Engineer: The target is the ribosome assembly RNA-binding protein YhbY: MTSKERSYLRGLANDLEPIVHVGKGGIGENMVRQVDDALEARELIKGTVLQSSDVSAREVCDELCDAVGAEPVQVIGSRFVLYRKSKDHQRLFLDKVASATKPLKSPKAPRPRSKRPTTR

The starting nanobody, numbered sequentially rather than by an antibody scheme, is: QVQLQESGGGLVQAGGSLRLSCTTSGFTFIILALSWFRQAPGEEREFVGAILWSSGNTYYADSVKGRFTISRDNAKNTFYLQMNSLKTEDTAVYYCAAIALDSRDQELVMYWGQGTQVTVSS

In silico complex, binder last:
């Protein structure tokens, strides 16, 4: 994810309220499924880590991104923002924004679009 | 709910200019971003550009960069697409789309206008 794409998503997320609340139980199978479904429906979501939790928002953000194949957009305080392109219900069209702003380069050195080396 | 209405489409000669307008209304939603898309017959919908409401930052497709400019008039709740140096490839139905937030339940919703035809003749 480029800095321009991240800036675009941060701007969109500024007025979002959290829809994912991470508490004492941390991140379980039900939470991962909830986040996966939310990202497929909305592409961009905000969450918060409740005071009862022993883990930081950064740790939660990284673990959720790994679990559902999402991109981290922002972590501030107890809050985090995740992005993942929807397969069936594109809303933000970030991949088209990314392609539209990609610099023309030599044909031999394409820039990787994925931020994650997700071979697992 | 948000209502979007495009205007300003029409027939223009290649090399010419045209300005599209998108007027927004809807008092229960906050607009986060306005986007322009276009679709030629038999083609997939193509991103043209976007403007973020709060920052004013703009983004453009490579195919239109340097030729098209998005702007806004906050006093009129209107967004514009200024299209210069038009090409026959720009012929399409142009759609305004808004990413809007319902402040009551934090639902993020995308709304679409009806579209306006732009035809660029050689």
């Amino acid at each position: 994810m480029t800095s321009k794409e991240r800036s675009y998503l941060r701007g969109l997320a500024n007025d979002l309220e959290p829809i994912v609340h991470v508490g004492k139980g941390g991140i379980g199978e039900n939470m991962v499924r909830q986040v996966d479904d939310a990202l497929e429906a909305r592409e961009l979501i905000k969450g918060t880590v409740l005071q009862s939790s022993d883990v930081s928002a950064r740790e939660v953000c990284d673990e959720l991104c790994d679990a559902v194949g999402a991109e981290p957009v922002q972590v501030i305080g107890s809050r985090f923002v995740l992005y993942r392109k929807s397969k069936d219900h594109q809303r933000l069209f970030l991949d088209k924004v990314a392609s539209a702003t990609k610099p023309l380069k030599s044909p031999k050195a394409p820039r990787p679009r994925s931020k994650r080396p997700t071979t697992r | 709910q948000v209502q979007l209405q495009e205007s300003g489409g029409g027939l223009v000669q290649a090399g010419g200019s045209l300005r599209l307008s998108c007027t927004t209304s809807g008092f229960t939603f906050i607009i986060l971003a306005l986007s322009w898309f276009r679709q030629a017959p038999g083609e997939e919908r193509e991103f043209v550009g976007a403007i973020l409401w709060s920052s004013g930052n703009t983004y453009y497709a490579d195919s239109v960069k340097g030729r098209f400019t998005i702007s806004r008039d906050n006093a009129k709740n209107t967004f514009y697409l200024q299209m210069n140096s038009l090409k026959t490839e720009d012929t399409a139905v142009y759609y305004c789309a808004a990413i809007a937030l319902d402040s009551r339940d934090q639902e993020l919703v995308m709304y679409w206008g009806q579209g306006t035809q732009v035809t660029v003749s050689s």

Analyst: All structures and binding outcomes here are computed predictions, with nothing measured.

Engineer: The first candidate is Y59→N/E107→D. The binder's Y59, in CDR2, rests against target Y8, while E107, in CDR3, only grazes target R42. What happens?

Analyst: Predicted affinity decreases, so the starting design stays. The model cannot place this candidate reliably. Losing an aromatic contact is a plausible cause, but the two mutations' effects cannot be separated.

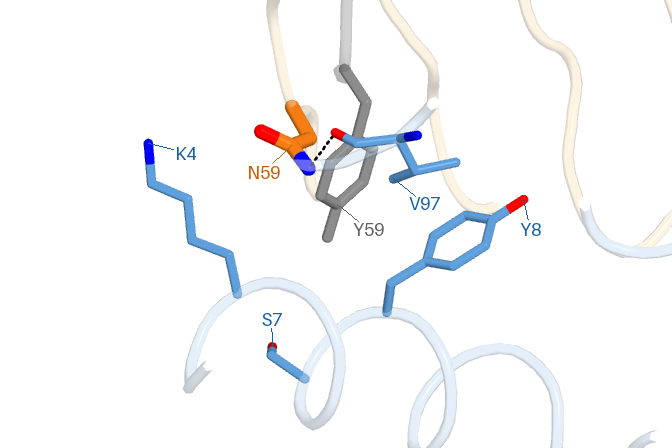
Y59→N near target K4, S7, Y8 and V97, with the old side chain gray, the new one orange and target residues blue. Here and below, any dashes link polar atoms that lie close in one sampled model; only those that persist from model to model count as bonds in the text.

Engineer: What about M110→E? That CDR3 methionine lies against target F93.

Analyst: This candidate is less likely to bind, by the model, and is dropped. No dependable pose emerges, but a charged carboxylate is probably a poor substitute for a nonpolar side chain beside a phenyl ring.

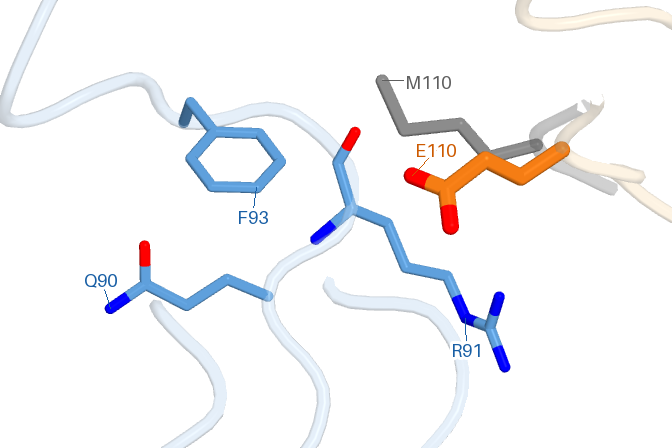
M110→E laid onto the earlier design's pose, with target Q90, R91 and F93.

Engineer: In CDR1, L32 touches target D15. How does L32→K fare?

Analyst: It is predicted to bind much more tightly and becomes the best design so far. K32 forms a salt bridge with target D15, hydrogen-bonds to N14 and packs against L12. The pose shifts, adding contacts from binder F37, L108 and M110 to target K96, L12 and L92, respectively. Lysine seems to suit this mixed patch, offering a hydrocarbon stem to the leucine and a positive tip to the polar residues.

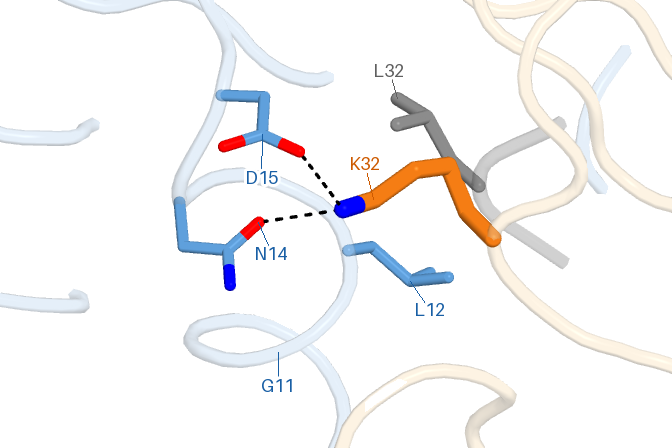
L32→K beside target G11, L12, N14 and D15.

Engineer: With K32 in place, binder Y59 contacts target K4, S7 and Y8 and hydrogen-bonds to S7. What does Y59→R do?

Analyst: Predicted affinity decreases sharply, so tyrosine stays. The arginine bonds instead to the backbone of target A98, and the binder moves. Its I99 gains contact with target L92, but its F37 leaves target F93, its E44 loses a salt bridge to target K96, and its D62 loses a backbone hydrogen bond to target A100. The tyrosine may help set the orientation of the whole nanobody.

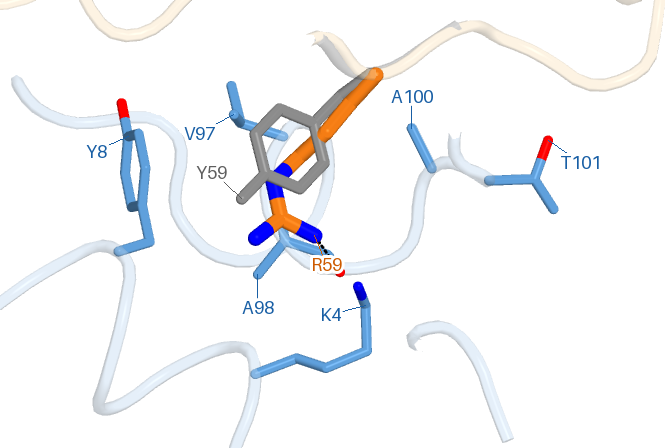
Y59→R, with the old binder laid onto the new pose, near target K4, Y8, A98 and A100.

Engineer: Consider L108→E/M110→E in CDR3. L108 sits against target L12, L16 and L92, and M110 against target L92 and F93.

Analyst: By the model, that pair is far less likely to bind, and it is set aside. There is no trustworthy structure to inspect. Burying two negative charges among leucines and a phenylalanine would presumably strip them of water with little in return.

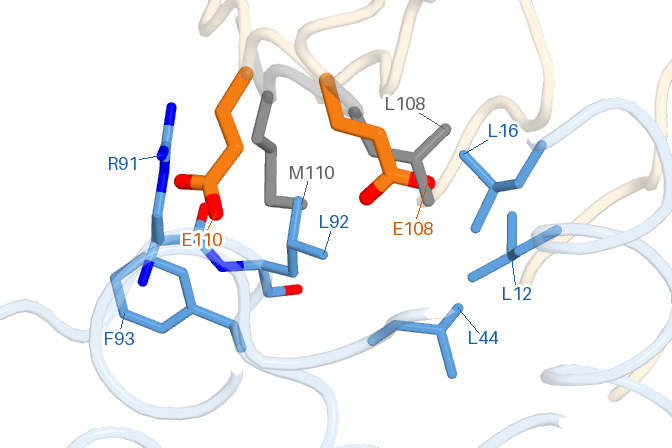
L108→E/M110→E laid onto the earlier design's pose, with target L12, L16, L44, R91, L92 and F93.

Engineer: And L52→R/Q106→F? L52, in CDR2, covers target Y8, G11 and L12. Q106, in CDR3, touches target E17 and hydrogen-bonds to its backbone, while its own backbone bonds to target R42.

Analyst: The candidate is predicted to bind much more weakly, and neither mutation is kept. Its placement is uncertain. Arginine may be too long and charged for that helix face, and phenylalanine lacks glutamine's hydrogen-bonding amide, so either could be responsible.

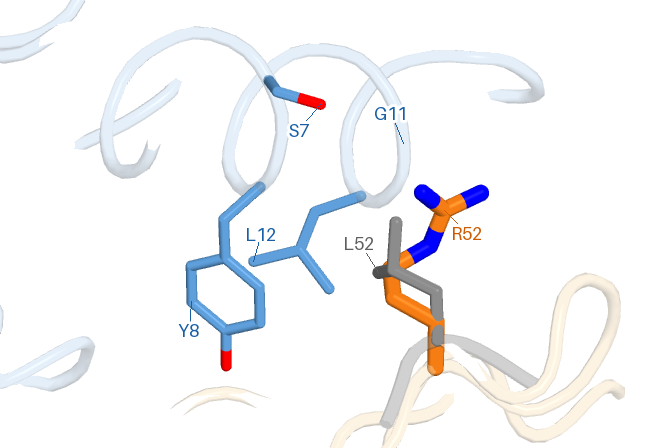
L52→R beside target S7, Y8, G11 and L12.

Engineer: I99, in CDR3, leans on target L12. What follows from I99→G?

Analyst: A large decrease in predicted affinity, so I99 remains. Glycine makes no lasting target contact, the pose changes, and binder M110 comes away from target F93. Removing the side chain probably leaves a hydrophobic gap and may also loosen the loop.

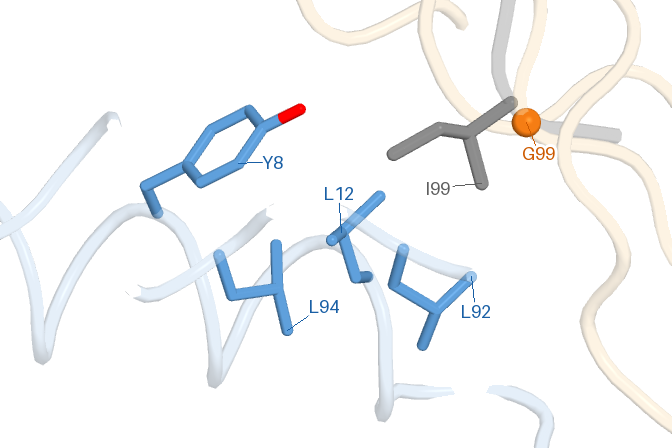
I99→G with target Y8, L12, L92 and L94.

Engineer: Also in CDR3, what about D105→E/V109→I? D105 hydrogen-bonds through its backbone to target R42, and V109 just brushes target R91 and L92.

Analyst: Predicted affinity increases, and both mutations join K32 in the best design so far. E105 keeps the backbone bond, and I109 only skims target R91. Nearby, binder Q106 gains packing against target L16 and I19, and binder L108 against target L44, while binder M110 loses target L92. The benefit may come indirectly from how the loop settles, and neither mutation can be credited alone.

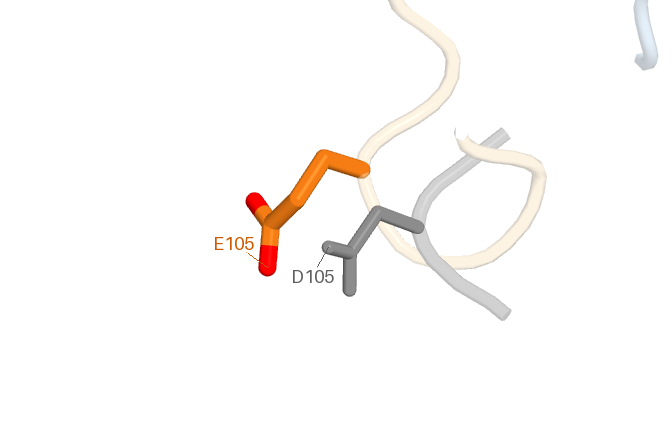
D105→E, with no target residue close enough to be drawn.

Engineer: How does K32→A/Y59→N compare? Binder K32 engages target L12, N14 and D15, and binder Y59 lies against target S7 and Y8, with a hydrogen bond to S7.

Analyst: It is much less likely to bind, by the model, and is discarded. No binding arrangement is predicted with confidence. Alanine cannot supply the salt bridge and asparagine has no ring, so two anchors are probably weakened together.

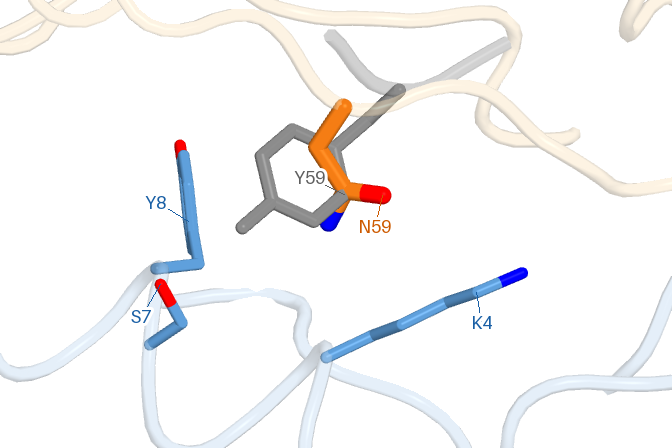
Y59→N beside target K4, S7 and Y8.

Engineer: Take Y59→K/I109→F. Binder Y59 has those same contacts with target S7 and Y8, and binder I109 hardly reaches target R91.

Analyst: Predicted affinity decreases greatly, leaving the best design so far unchanged. The model settles on no reliable complex. Loss of the tyrosine's packing would fit the arginine result, although a bulky ring at binder position 109 could contribute.

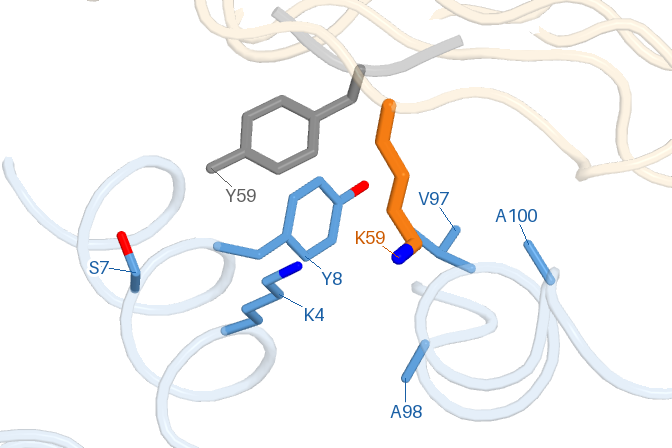
Y59→K with target K4, S7, Y8, V97, A98 and A100.

Engineer: What does Q106→F do alone? The glutamine now contacts target L16, E17 and I19, bonds to the E17 backbone, and uses its own backbone to bond to target R42.

Analyst: This candidate is predicted to bind far more weakly, so glutamine stays. F106 retains the packing with target E17 and the bond to R42 but loses the rest. In the shifted pose, binder L108 trades target L44 and L92 for L16. This stretch of target loop appears to need a partner for its backbone, which a phenyl ring cannot provide.

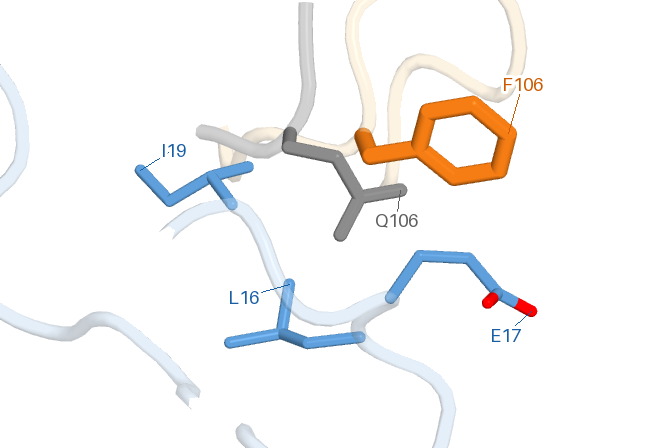
Q106→F beside target L16, E17 and I19.

Engineer: Binder I109 has only a glancing contact with target R91. What about I109→Q?

Analyst: The model makes it less likely to bind, and it is not carried forward. Q109 has no persistent target contact, and its neighbor L108 loses target L44. Direct contacts explain little here, though a branched, nonpolar residue may help position that neighbor.

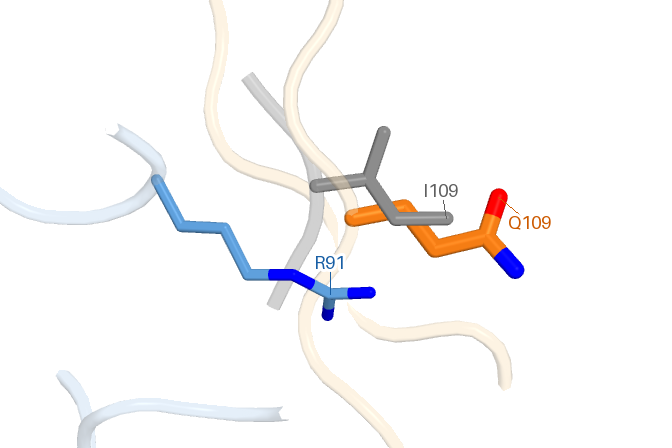
I109→Q near target R91.

Engineer: Binder I99 now touches both L12 and L92 on the target. How does I99→W do?

Analyst: Predicted affinity decreases steeply, so isoleucine is retained. The tryptophan keeps target L12 and hydrogen-bonds to Y8, but no longer contacts L92. Binder K32 gains packing with target D15 while losing L12 and the bond to N14, and binder L101 leaves target D15. Taken with glycine, this suggests a space suited to a medium-sized side chain, where a new hydrogen bond does not repay disturbing the neighbors.

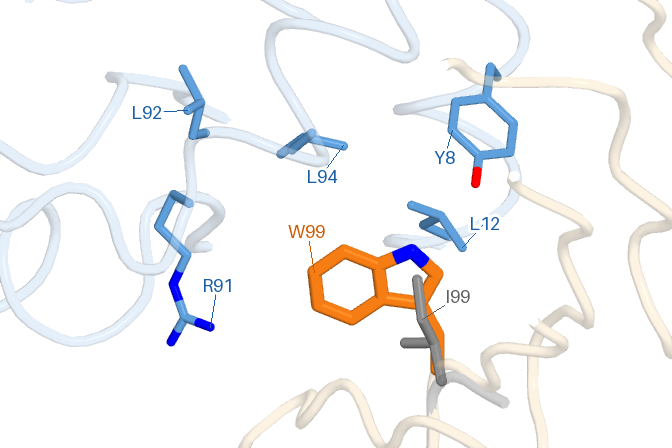
I99→W among target Y8, L12, R91, L92 and L94.

Engineer: A50, in CDR2, sits against target Y8. What comes of A50→L?

Analyst: It is predicted to bind much more weakly, and alanine stays. The leucine finds no stable target contact and the binder shifts. Its K32 loses target L12 and N14, and its F47 loses target K96. There is probably too little room here for the larger side chain.

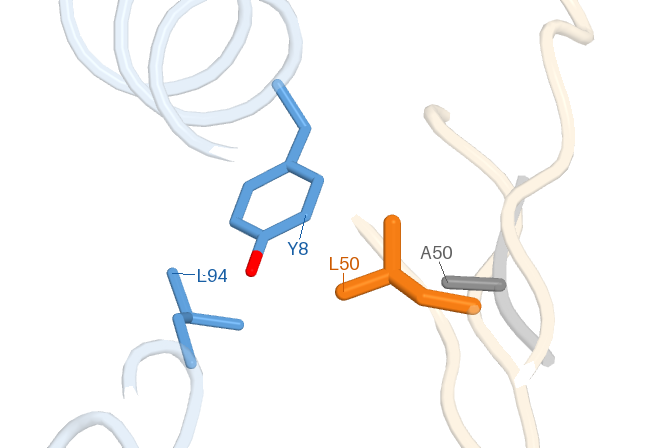
A50→L with target Y8 and L94.

Engineer: Binder E107 now lies against target R42 and forms a salt bridge with target R91. What happens with E107→I?

Analyst: The candidate is predicted to bind more tightly and becomes the best design so far. I107 packs against both arginines, although the salt bridge goes, as does a hydrogen bond from the binder's L108 backbone to target R91. Arginines have nonpolar stems, and covering them may be worth more than a charge pair that competes with water.

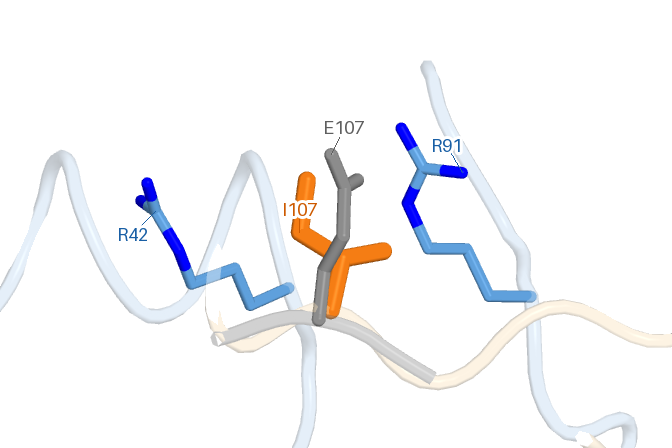
E107→I beside target R42 and R91.

Engineer: On that background, what does Y59→K do alone? The tyrosine still bonds to target S7 and packs against S7 and Y8.

Analyst: It makes the nanobody far less likely to bind, by the model, so Y59 is kept. Lysine preserves a hydrogen bond to target S7 but loses the packing. The pose moves, separating binder K32 from target L12 and N14, and binder L52 from target L12. The hydrogen bond seems insufficient without the ring, which fits every replacement tried here.

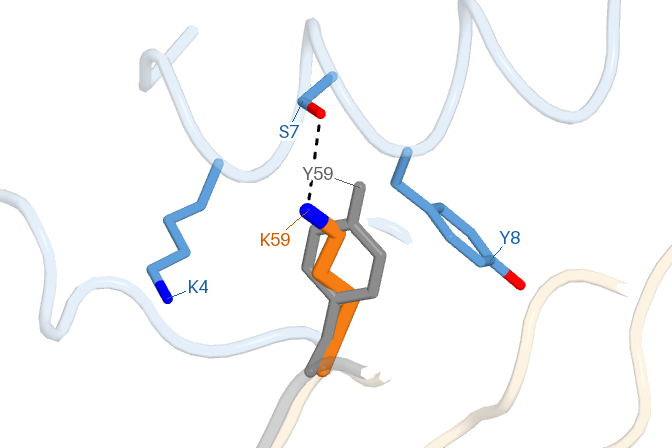
Y59→K near target K4, S7 and Y8.

Engineer: What about Q106→N/I109→V? Binder Q106 contacts target L16, E17 and I19 and bonds to the E17 backbone, while binder I109 grazes target R91.

Analyst: Predicted affinity is essentially unchanged, and the best design so far stands. N106 keeps both interactions with target E17 and adds a backbone bond to R42, but loses L16 and I19. V109 brushes target R91 and L92. Binder E105 loses its bond to target R42, binder L108 swaps target L44 for L16, and binder M110 regains target L92. Unlike phenylalanine, asparagine preserves the bond to the E17 backbone, which may be why it is tolerated in this pair.

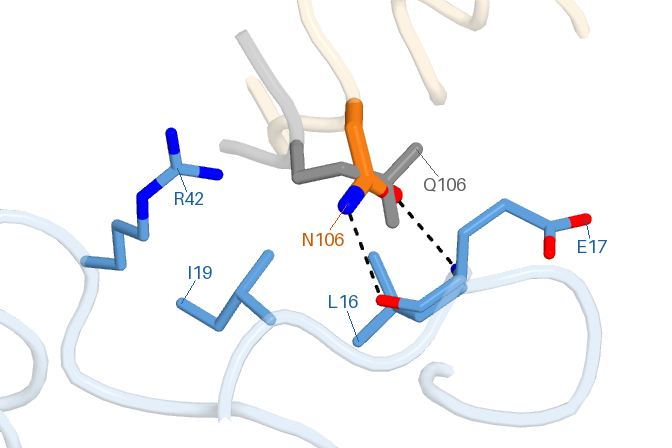
Q106→N with target L16, E17, I19 and R42.

Engineer: Which design ranks best overall?

Analyst: The one carrying L32→K/D105→E/E107→I/V109→I. It has a confidently modelled interface and is predicted to bind much more tightly than the start. Its sequence is: QVQLQESGGGLVQAGGSLRLSCTTSGFTFIIKALSWFRQAPGEEREFVGAILWSSGNTYYADSVKGRFTISRDNAKNTFYLQMNSLKTEDTAVYYCAAIALDSREQILIMYWGQGTQVTVSS

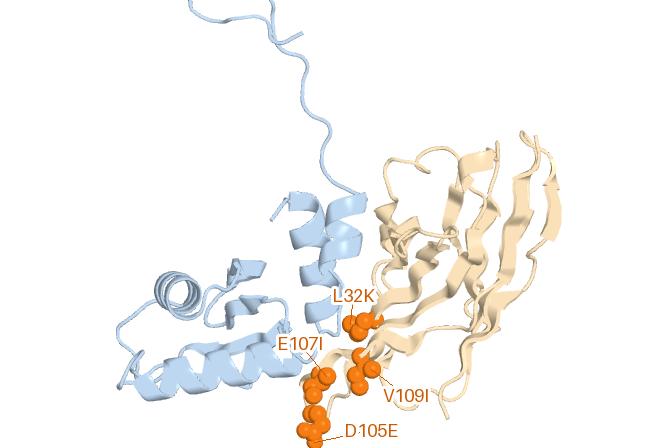
The whole final complex, with the target pale blue, the binder pale orange and the side chains that differ from the start as orange spheres.

Engineer: What does this target want from a binder?

Analyst: Along the target's S7 to D15 stretch, the predictions favor a lysine at binder position 32 to span target L12, N14 and D15, and a tyrosine at 59 against target S7 and Y8. They also favor a small residue at binder position 50 and a medium, nonpolar one at 99. Binder L52 covers the same helix, though it is never changed alone.

Further along CDR3, they favor an amide at 106 to bond to the target's E17 backbone, and isoleucine over glutamate at 107 against target R42 and R91. Nonpolar binder residues L108 and M110 cover target L12, L44, L92 and F93. Valine or isoleucine appears to suit binder position 109, while E105 is supported only together with I109. The framework adds contacts too, including binder E44 with target K96 and binder W112 with target F93, but no mutation probes them.

The predictions argue against acidic residues facing the target's hydrophobic patch, losing the binder's ring at 59, removing its side chain at 99, or adding bulk at 50, 99 or 106.